The target was an AB hydrolase-1 domain-containing protein from a Deltaproteobacteria bacterium.

Target sequence, possibly a single domain: MPDKKMMLLHGLGVDHRMWNFTRQRLVSEAEIFAPDLPGFGFKEPFGELSSVSVETYADHVAEQIRSTGAESVALAGYSFGGTIALLTALRHPELVSSLALVCTSACWYSGREFTRPLLRAPFSNIGMLFLGVGMRWALTRYIKGKRNREVMLDMMKRADRRTEVHILNLLGDLDLRPRLTELKVPVTVIAGGRDLIAKPRHQLEFAKGIKNVDLHLEPALDHYYCVSEPRLLASRLENFLER

Starting nanobody, numbered sequentially: QVQLQESGGGLVQAGGSLTLSCAVSGLNPSILTLGWFRQAPGKEREFVAAIALLVDKTYYTDSVKGRFTISRDNAKNTVFLQMNSLKPEDTAVYYCAASHYLSNFRPYRPSDFNYWGQGTQVTVSS

Predicted structure:
């Protein structure tokens, strides 16, 4: 039955358009939803950032799932969006029929606790500068064509900087590893073996903690999987939809 | 470059035992799973056993559970398949394989594996 609905959550500093290369290679009949998270793309930030938590984002995603009219969706998240997808499945398990965790982590500082201050005030602005350099490098390295590069730059321009820094602060305090055993739904982990941000160790933490999981670790790929190998990513998401 | 070489195959009588070895070279951190497959004449290659590296879990196809044991020697990058209580139905070419894929919910398939050895013949006579 092609009744399956899939929701795709983007990463930090980008928007739903990061999925464009991957979506054009999906052959499934599943209905695809790719919302912008508040503070990114065409979606206004939350009005009072000091009251915004990771749970605020997860509850927003739950509202987006309900707005599709589905009882539940296959939920996929990339990087920051993967952490939010994970938390959404934990807080609203009835809304998530299956979970794809793409280039992401349950605990972004795991195995590198020394660098944790770059996620927290006052140094989280410096942390965002490093991530911005990485995104600009990936634009040059992987994205071909003037129009495609202009879209990438527009996503980066639209991202609300205060929201981005606030999110890094939240991630600096977040550890979802103890909660992985609560997941009852099928989980597919998709990652790159050369990812310096969502390191291979973060993927093994998923494999150890989750009861129903598979893991695809591509040895030559980095954090920018969605633009470097969109055909392979689409193939992995097709397999995920068949679980 | 990952390379796999099997050894230890041969002829054995029903009820007997054999130990297969697989020497693995060129391992890298992205190899998640090592395994054994077998192919009888005229049949498709089928899963026998796997060991998921770094999470220390083993998996077996139903027909070999309790009779076969997969293990490894990390110091020598060698994977073993201890085969006991052998039956004529176990006659096959046995292949060692390595993968960038890990699963804890389903039997492995040949398409899940990226690197293959040349195979070693095991023949079980009645």
């Amino acid at each position: 039955m092609p009744d399956k609905k899939m929701m795709l959550l983007h990463g930090l500093g980008v928007d739903h358009r990061m999925w464009n290369f991957t979506r054009q290679r999906l052959v499934s009949e599943a209905e695809i939803f790719a919302p912008d998270l508040p503070g990114f793309g065409f979606k206004e930030p939350f009005g009072e950032l000091s009251s915004v938590s990771v749970e605020t984002y997860a509850d927003h995603v739950a509202e987006q799932i309900r707005s599709t009219g589905a009882e539940s969706v296959a939920l996929a998240g990339y990087s920051f969006g993967g952490t939010i997808a994970l938390l959404t499945a934990l807080r609203h398990p009835e809304l998530v029929s299956s979970l794809a965790l793409v280039c992401t982590s349950a605990c972004w500082y795991s195995g590198r606790e020394f660098t944790r201050p770059l996620l927290r005030a006052p140094f989280s602005n410096i942390g965002m500068l490093f991530l911005g350099v990485g995104m600009r490098w990936a634009l040059t390295r992987y994205i071909k064509g003037k129009r495609n590069r202009e879209v990438m730059l527009d996503m980066m321009k639209r991202a609300d900087r205060r929201t981005e820094v606030h999110i890094l602060n939240l991630l600096g305090d977040l550890d979802l590893r103890p909660r992985l055993t609560e997941l009852k739904v099928p989980v597919t982990v998709i990652a790159g073996g050369r990812d310096l941000i969502a390191k291979p160790r973060h993927q093994l933490e998923f494999a150890k903690g989750i009861k129903n999981v598979d893991l695809h670790l591509e040895p030559a790929l980095d954090h920018y999987y969605c633009v470097s190998e969109p055909r392979l990513l689409a193939s992995r998401l097709e397999n995920f939809l068949e679980r | 470059q990952v390379q796999l070489q099997e050894s230890g195959g041969g002829l054995v009588q029903a009820g007997g035992s054999l130990t297969l070895s697989c020497a693995v070279s060129g391992l890298n951190p992205s190899i998640l799973t090592l395994g054994w497959f077998r192919q009888a004449p005229g049949k498709e290659r089928e899963f026998v056993a796997a060991i998921a590296l770094l999470v220390d879990k083993t998996y077996y196809t139903d027909s070999v559970k309790g009779r076969f044991t997969i293990s490894r020697d990390n110091a020598k990058n060698t994977v073993f398949l201890q085969m006991n209580s052998l039956k004529p139905e176990d006659t096959a070419v046995y292949y060692c394989a390595a993968s960038h894929y890990l699963s804890n919910f389903r039997p492995y398939r040949p398409s899940d594996f990226n690197y293959w050895g040349q195979g070693t013949q095991v023949t079980v006579s009645s």

All structures and binding outcomes here were computed, not measured.

The first design combined p.Pro29Ser and p.Ser30Asp in CDR1 with p.Leu102Val in CDR3. Pro29 had grazed target Leu217, Ser30 had rested against Leu217 and Pro219, and Leu102 had a backbone hydrogen bond with Leu215. For this variant, predicted binding was far weaker than that of the incumbent, the starting nanobody. Ser29 made no stable contact, Asp30 retained only Pro219, and Val102 kept the bond while leaning on Leu215. A charge beside nonpolar residues may have been costly, but no change was isolated.

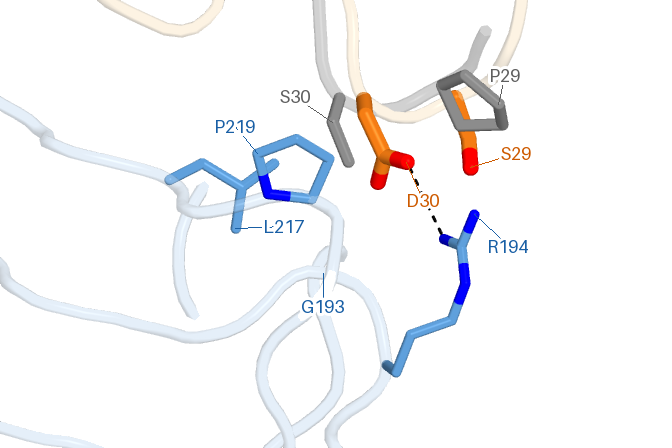
p.Ser30Asp and p.Pro29Ser near target Leu217 and Pro219, with old side chains gray, new ones orange and target residues blue. The close-ups each come from a single predicted structure, whose polar contacts are dashed; the discussion ignores those that don't recur across predictions.

In CDR3, p.Phe105Arg replaced a ring that lay against target Asn212, Asp214 and Arg243. What it did, in the prediction, was reduce binding. Arg105 formed a salt bridge with Asp214, hydrogen-bonded to Asn212 and reached Pro186 and Val213, but lost Arg243. The new bonds perhaps could not repay the loss of aromatic packing.

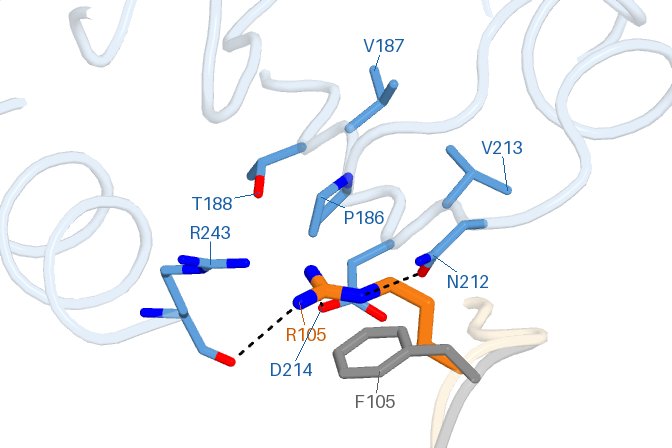
p.Phe105Arg with target Asn212, Asp214 and Arg243.

The CDR3 change p.Ser103Ile enlarged a residue that only brushed target Val213 and Asp214. The computed verdict was an impaired binder. Ile103 pressed against Asp214, while binder Asn104 lost its contact with target Asn212. A greasy side chain probably made a poor neighbour for the carboxylate.

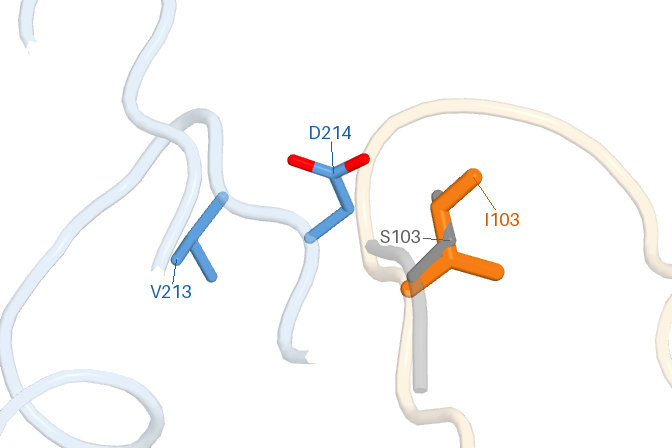
p.Ser103Ile beside target Val213 and Asp214.

Next, p.His100Tyr, p.Leu102Lys and p.Phe105Gln altered CDR3 together. His100 had bonded backbone to backbone with target Leu217 and touched Pro219, Leu102 had bonded likewise with Leu215, and Phe105 had covered Asn212, Asp214 and Arg243. The variant was predicted to be far less able to bind. It could not be placed reliably on the target, so no contacts were available to explain the loss.

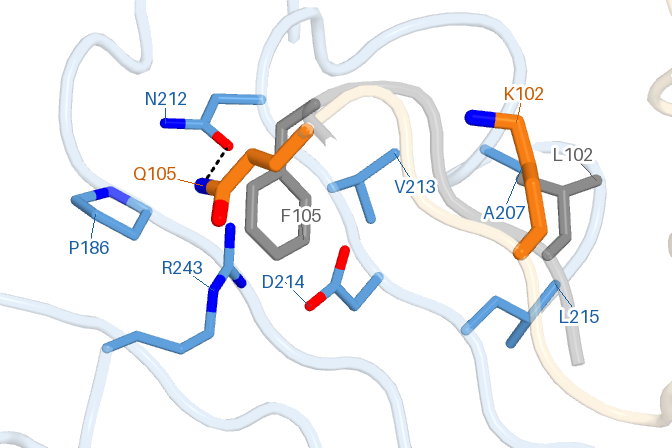
p.Phe105Gln and p.Leu102Lys with target Asn212, Asp214, Leu215 and Arg243.

Another design paired p.Leu32Tyr in CDR1 with p.Leu54Ile and p.Val55Ile in CDR2. Leu32 had sat on target Leu215 and Leu217, Leu54 on Leu204, and Val55 on Lys208. Here, binding was expected to fall far below the incumbent's. Those contacts all survived, with Tyr32 adding Leu204 and Ile55 adding Ala207. Crowding against the target helix was possible, though the contacts singled out no culprit.

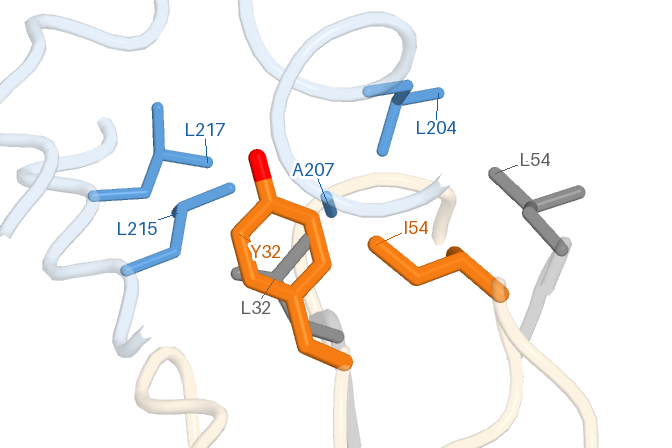
p.Leu32Tyr and p.Leu54Ile near target Leu204, Leu215 and Leu217.

With p.Tyr101Gln, CDR3 gave up a tyrosine that hydrogen-bonded to target Asp214 and lay against both Asp214 and His216. The modelled effect was to reduce binding. Gln101 kept a hydrogen bond to Asp214 and still touched His216, but no longer packed against Asp214. The bond alone was apparently no substitute for the broad ring.

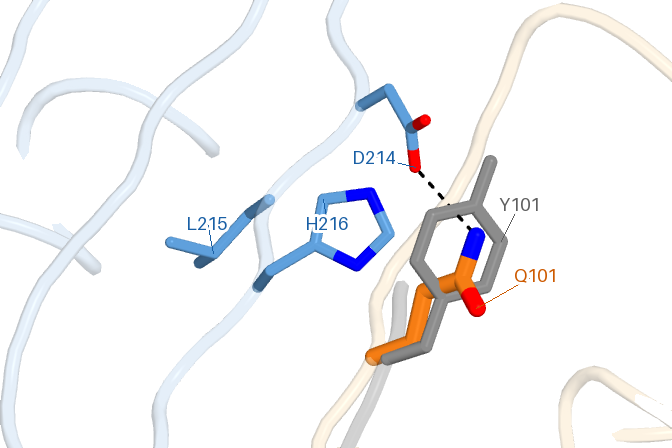
p.Tyr101Gln with target Asp214, Leu215 and His216.

A shorter amide, p.Tyr101Asn, replaced the same ring over target Asp214 and His216. The prediction rated this an impaired binder. Asn101 hydrogen-bonded to Asp214, His216 and the Leu215 backbone, and binder Arg106 gained a salt bridge with Asp214. Polar groups must shed water to pair up, which may be why these bonds did not offset the lost packing.

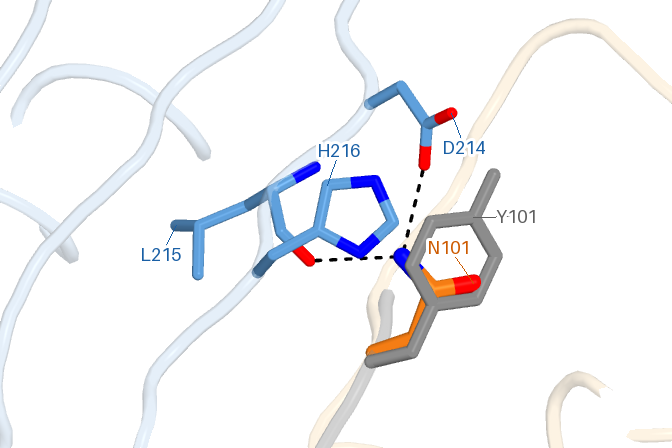
p.Tyr101Asn with target Asp214, Leu215 and His216.

In CDR1, p.Leu32Trp enlarged the side chain resting on target Leu215 and Leu217. It was predicted to leave the nanobody much less able to bind. Trp32 kept both and reached Gln203 and Leu204, while binder Ser30 lost target Pro219. The indole was probably too bulky and shifted the neighbouring loops.

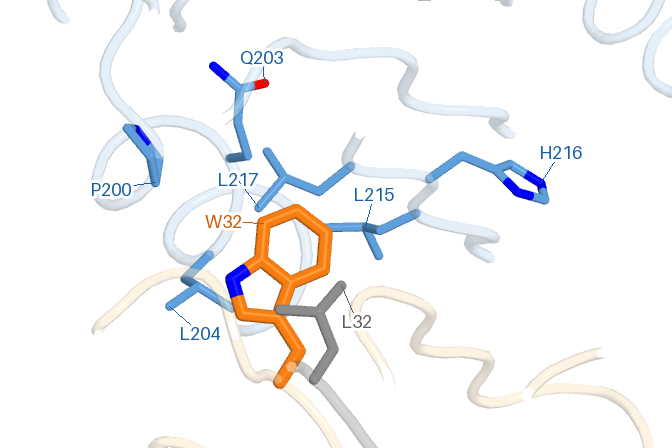
p.Leu32Trp among target Gln203, Leu204, Leu215 and Leu217.

The CDR2 change p.Val55Thr swapped a methyl for a hydroxyl where valine touched target Lys208. For this variant, computed binding was weaker than the incumbent's. Thr55 still touched Lys208 but gained no hydrogen bond, suggesting that the lysine's hydrocarbon stem preferred a nonpolar partner.

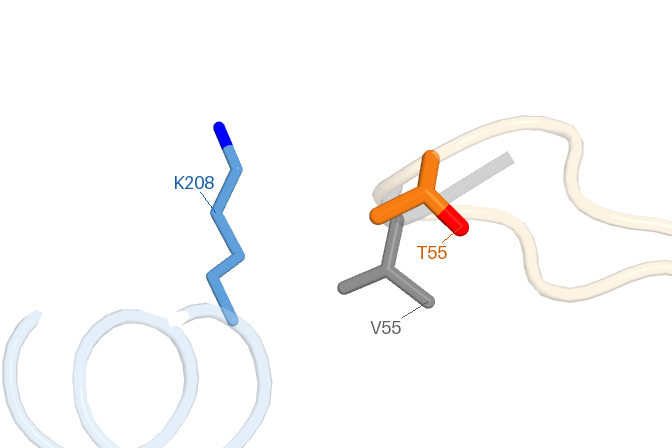
p.Val55Thr beside target Lys208.

In CDR1, p.Pro29Gly removed a proline that merely skimmed target Leu217. What this did was boost predicted binding, and the design became the incumbent. Gly29 was just as marginal at the interface, so contacts did not explain the gain. A freer backbone may have let the loop settle.

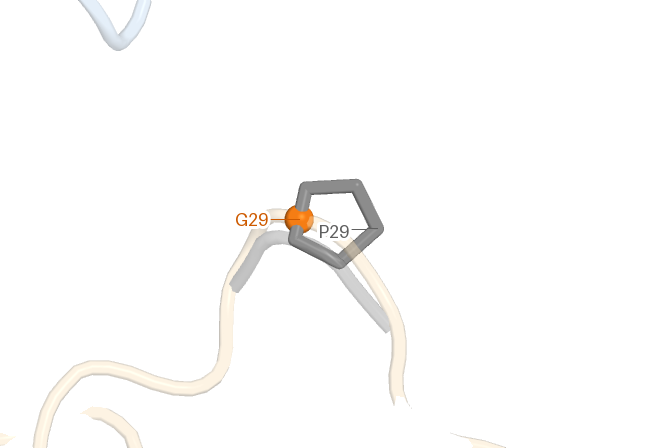
p.Pro29Gly, with no target residue near enough to draw.

On the Gly29 background, p.His100Tyr was tried alone, at the CDR3 residue that bonded to the backbone of target Leu217 and touched Pro219. The computed verdict was an improved binder, and the change was carried forward. Tyr100 had the same partners. Its larger ring plausibly covered Pro219 better, since aromatic faces stack well on proline.

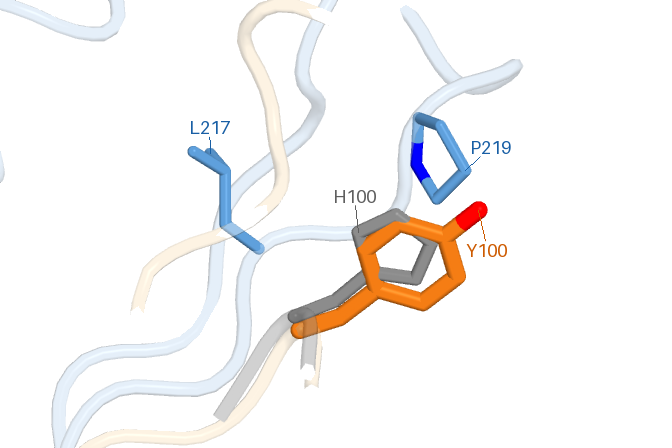
p.His100Tyr with target Leu217 and Pro219.

One design spanned all three CDRs with p.Leu32Ile, p.Leu54Phe and p.Tyr101Ser. Leu32 had contacted target Leu215 and Leu217, Leu54 had met Leu204, and Tyr101 had engaged Asp214 and His216. The variant was modelled as far less able to bind. Ile32 added Leu204 and Phe54 stayed on it, while Ser101 offered only a hydrogen bond to His216. Losing the tyrosine probably contributed, given the earlier single changes there.

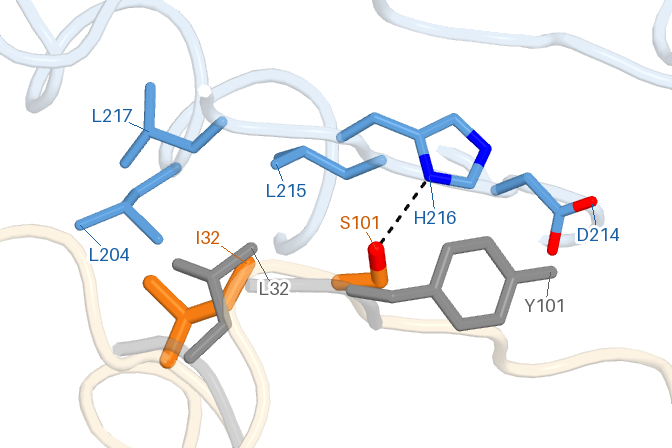
p.Leu32Ile and p.Tyr101Ser with target Leu204 and Asp214 through Leu217.

In CDR3, p.Asn104Asp charged a residue that hydrogen-bonded to the backbones of target Ile210, Lys211 and Val213. For this variant, expected binding was far weaker than the incumbent's. Asp104 held on to Val213 but lost Ile210 and Lys211, despite binder Lys57 gaining bonds to the target backbone nearby. The likely reason was that an amide can donate hydrogen bonds to backbone carbonyls, whereas a carboxylate repels them.

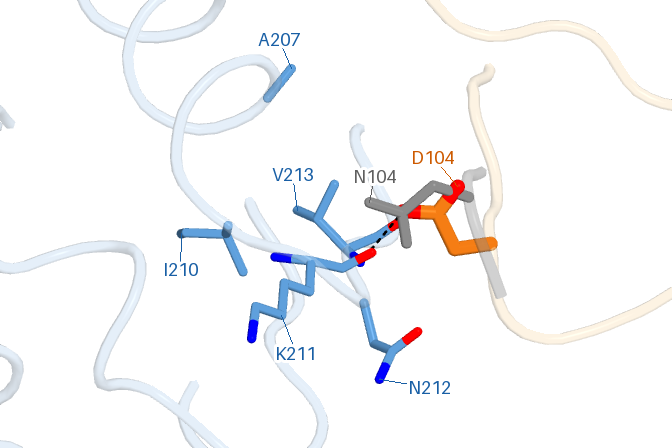
p.Asn104Asp beside target Ile210, Lys211 and Val213.

Then p.Ser30Leu, p.Leu54Pro and p.Leu102Phe changed one residue in each CDR. Ser30 had touched target Leu217 and Pro219, Leu54 had touched Leu204, and Leu102 had bonded to the Leu215 backbone. Their joint effect was to boost predicted binding, and all three entered the incumbent. Leu30 extended to Gly193 and Pro200, Pro54 stayed on Leu204, and Phe102 kept the backbone bond while settling against Ala207 and Leu215. Wider hydrophobic coverage probably helped, though no change could be credited alone.

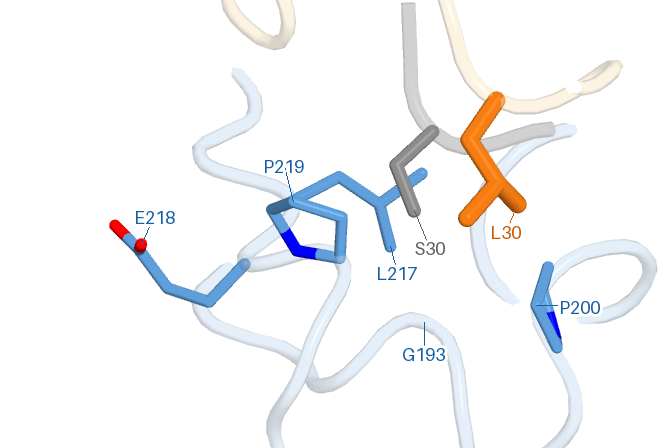
p.Ser30Leu among target Gly193, Pro200, Leu217 and Pro219.

The change p.Tyr101Leu replaced the CDR3 tyrosine, which now lay along target Asp214, Leu215 and His216 and still hydrogen-bonded to Asp214. The prediction marked it a severely impaired binder. Leu101 touched only His216. Binder Ser103 and Arg106 picked up Asp214, but apparently could not compensate for losing both ring and hydroxyl.

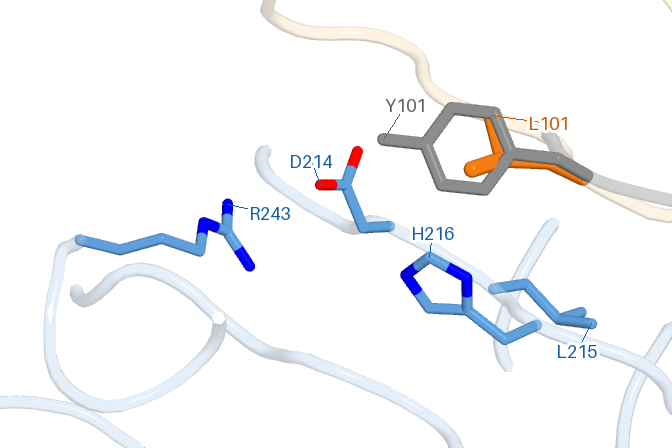
p.Tyr101Leu with target Asp214, Leu215 and His216.

A further design joined p.Val55Tyr in CDR2 to p.Tyr101Phe and p.Phe102Lys in CDR3. Val55 had met target Lys208, Tyr101 had spanned Asp214 to His216, and Phe102 had covered Ala207 and Leu215. It was predicted to leave the nanobody far less able to bind. No trustworthy bound arrangement emerged, so the cause stayed open. Both designs with Lys102 ended this way, hinting that charge suited that nonpolar patch poorly.

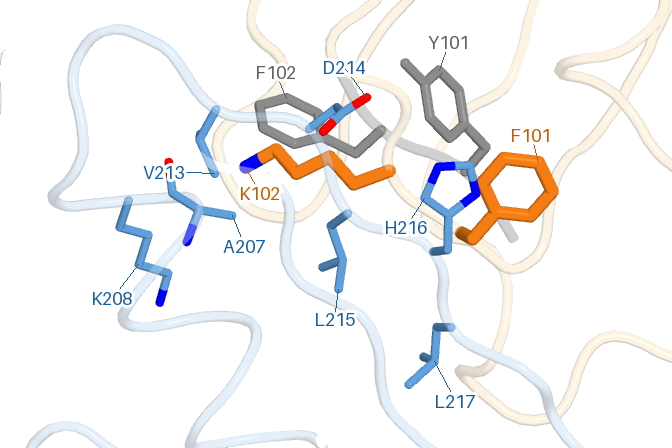
p.Tyr101Phe and p.Phe102Lys, overlaid on the incumbent's pose, near target Ala207, Asp214, Leu215 and His216.

With p.Tyr101His, a smaller ring replaced the tyrosine across target Asp214, Leu215 and His216. For this variant, modelled binding was weaker than the incumbent's. His101 hydrogen-bonded to Asp214 and touched His216 but no longer packed against Asp214 or Leu215. It seemingly covered too little of the strand.

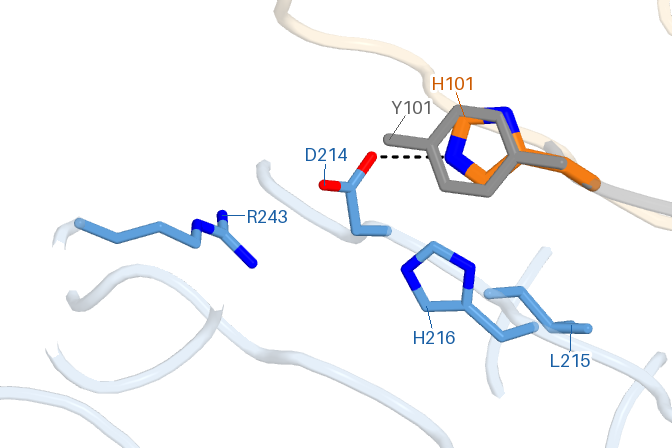
p.Tyr101His with target Asp214, Leu215 and His216.

The best design overall carried p.Pro29Gly, p.Ser30Leu, p.Leu54Pro, p.His100Tyr and p.Leu102Phe. Its interface was modelled with confidence, and its predicted binding was far stronger than the starting nanobody's.

Final sequence: QVQLQESGGGLVQAGGSLTLSCAVSGLNGLILTLGWFRQAPGKEREFVAAIALPVDKTYYTDSVKGRFTISRDNAKNTVFLQMNSLKPEDTAVYYCAASYYFSNFRPYRPSDFNYWGQGTQVTVSS

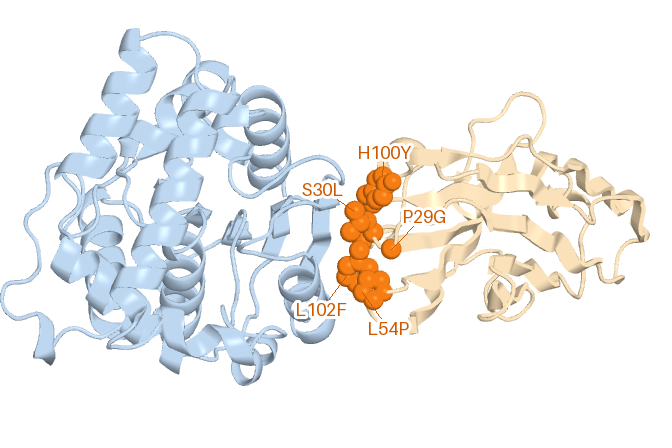
The final complex, with the target pale blue, the binder pale orange and the changed side chains as orange spheres.

Overall, the predictions favored a CDR3 running along the target strand from Asn212 to Leu217, with binder positions 100, 102 and 104 bonding backbone to backbone with target Leu217, Leu215 and Val213. Among binder side chains, they favored Tyr100 on target Pro219, Tyr101 for both a ring and a hydrogen bond to target Asp214, a small residue at 103, the Asn104 amide for the target backbone, and Phe105 reaching target Arg243.

Around that core, they favored binder Gly29 and modest nonpolar side chains: Leu32 on target Leu215 and Leu217, and Val55 on target Lys208. Binder Leu30, Pro54 and Phe102 were favored as a set. They disfavored bulk at binder 32 and 103, a hydroxyl at 55, an acid at 104, arginine at 105, every tested replacement of Tyr101 and, less certainly, charge at 30 or 102. Extra hydrogen bonds and salt bridges did not rescue predicted binding once the ring at 101 or 105 was gone.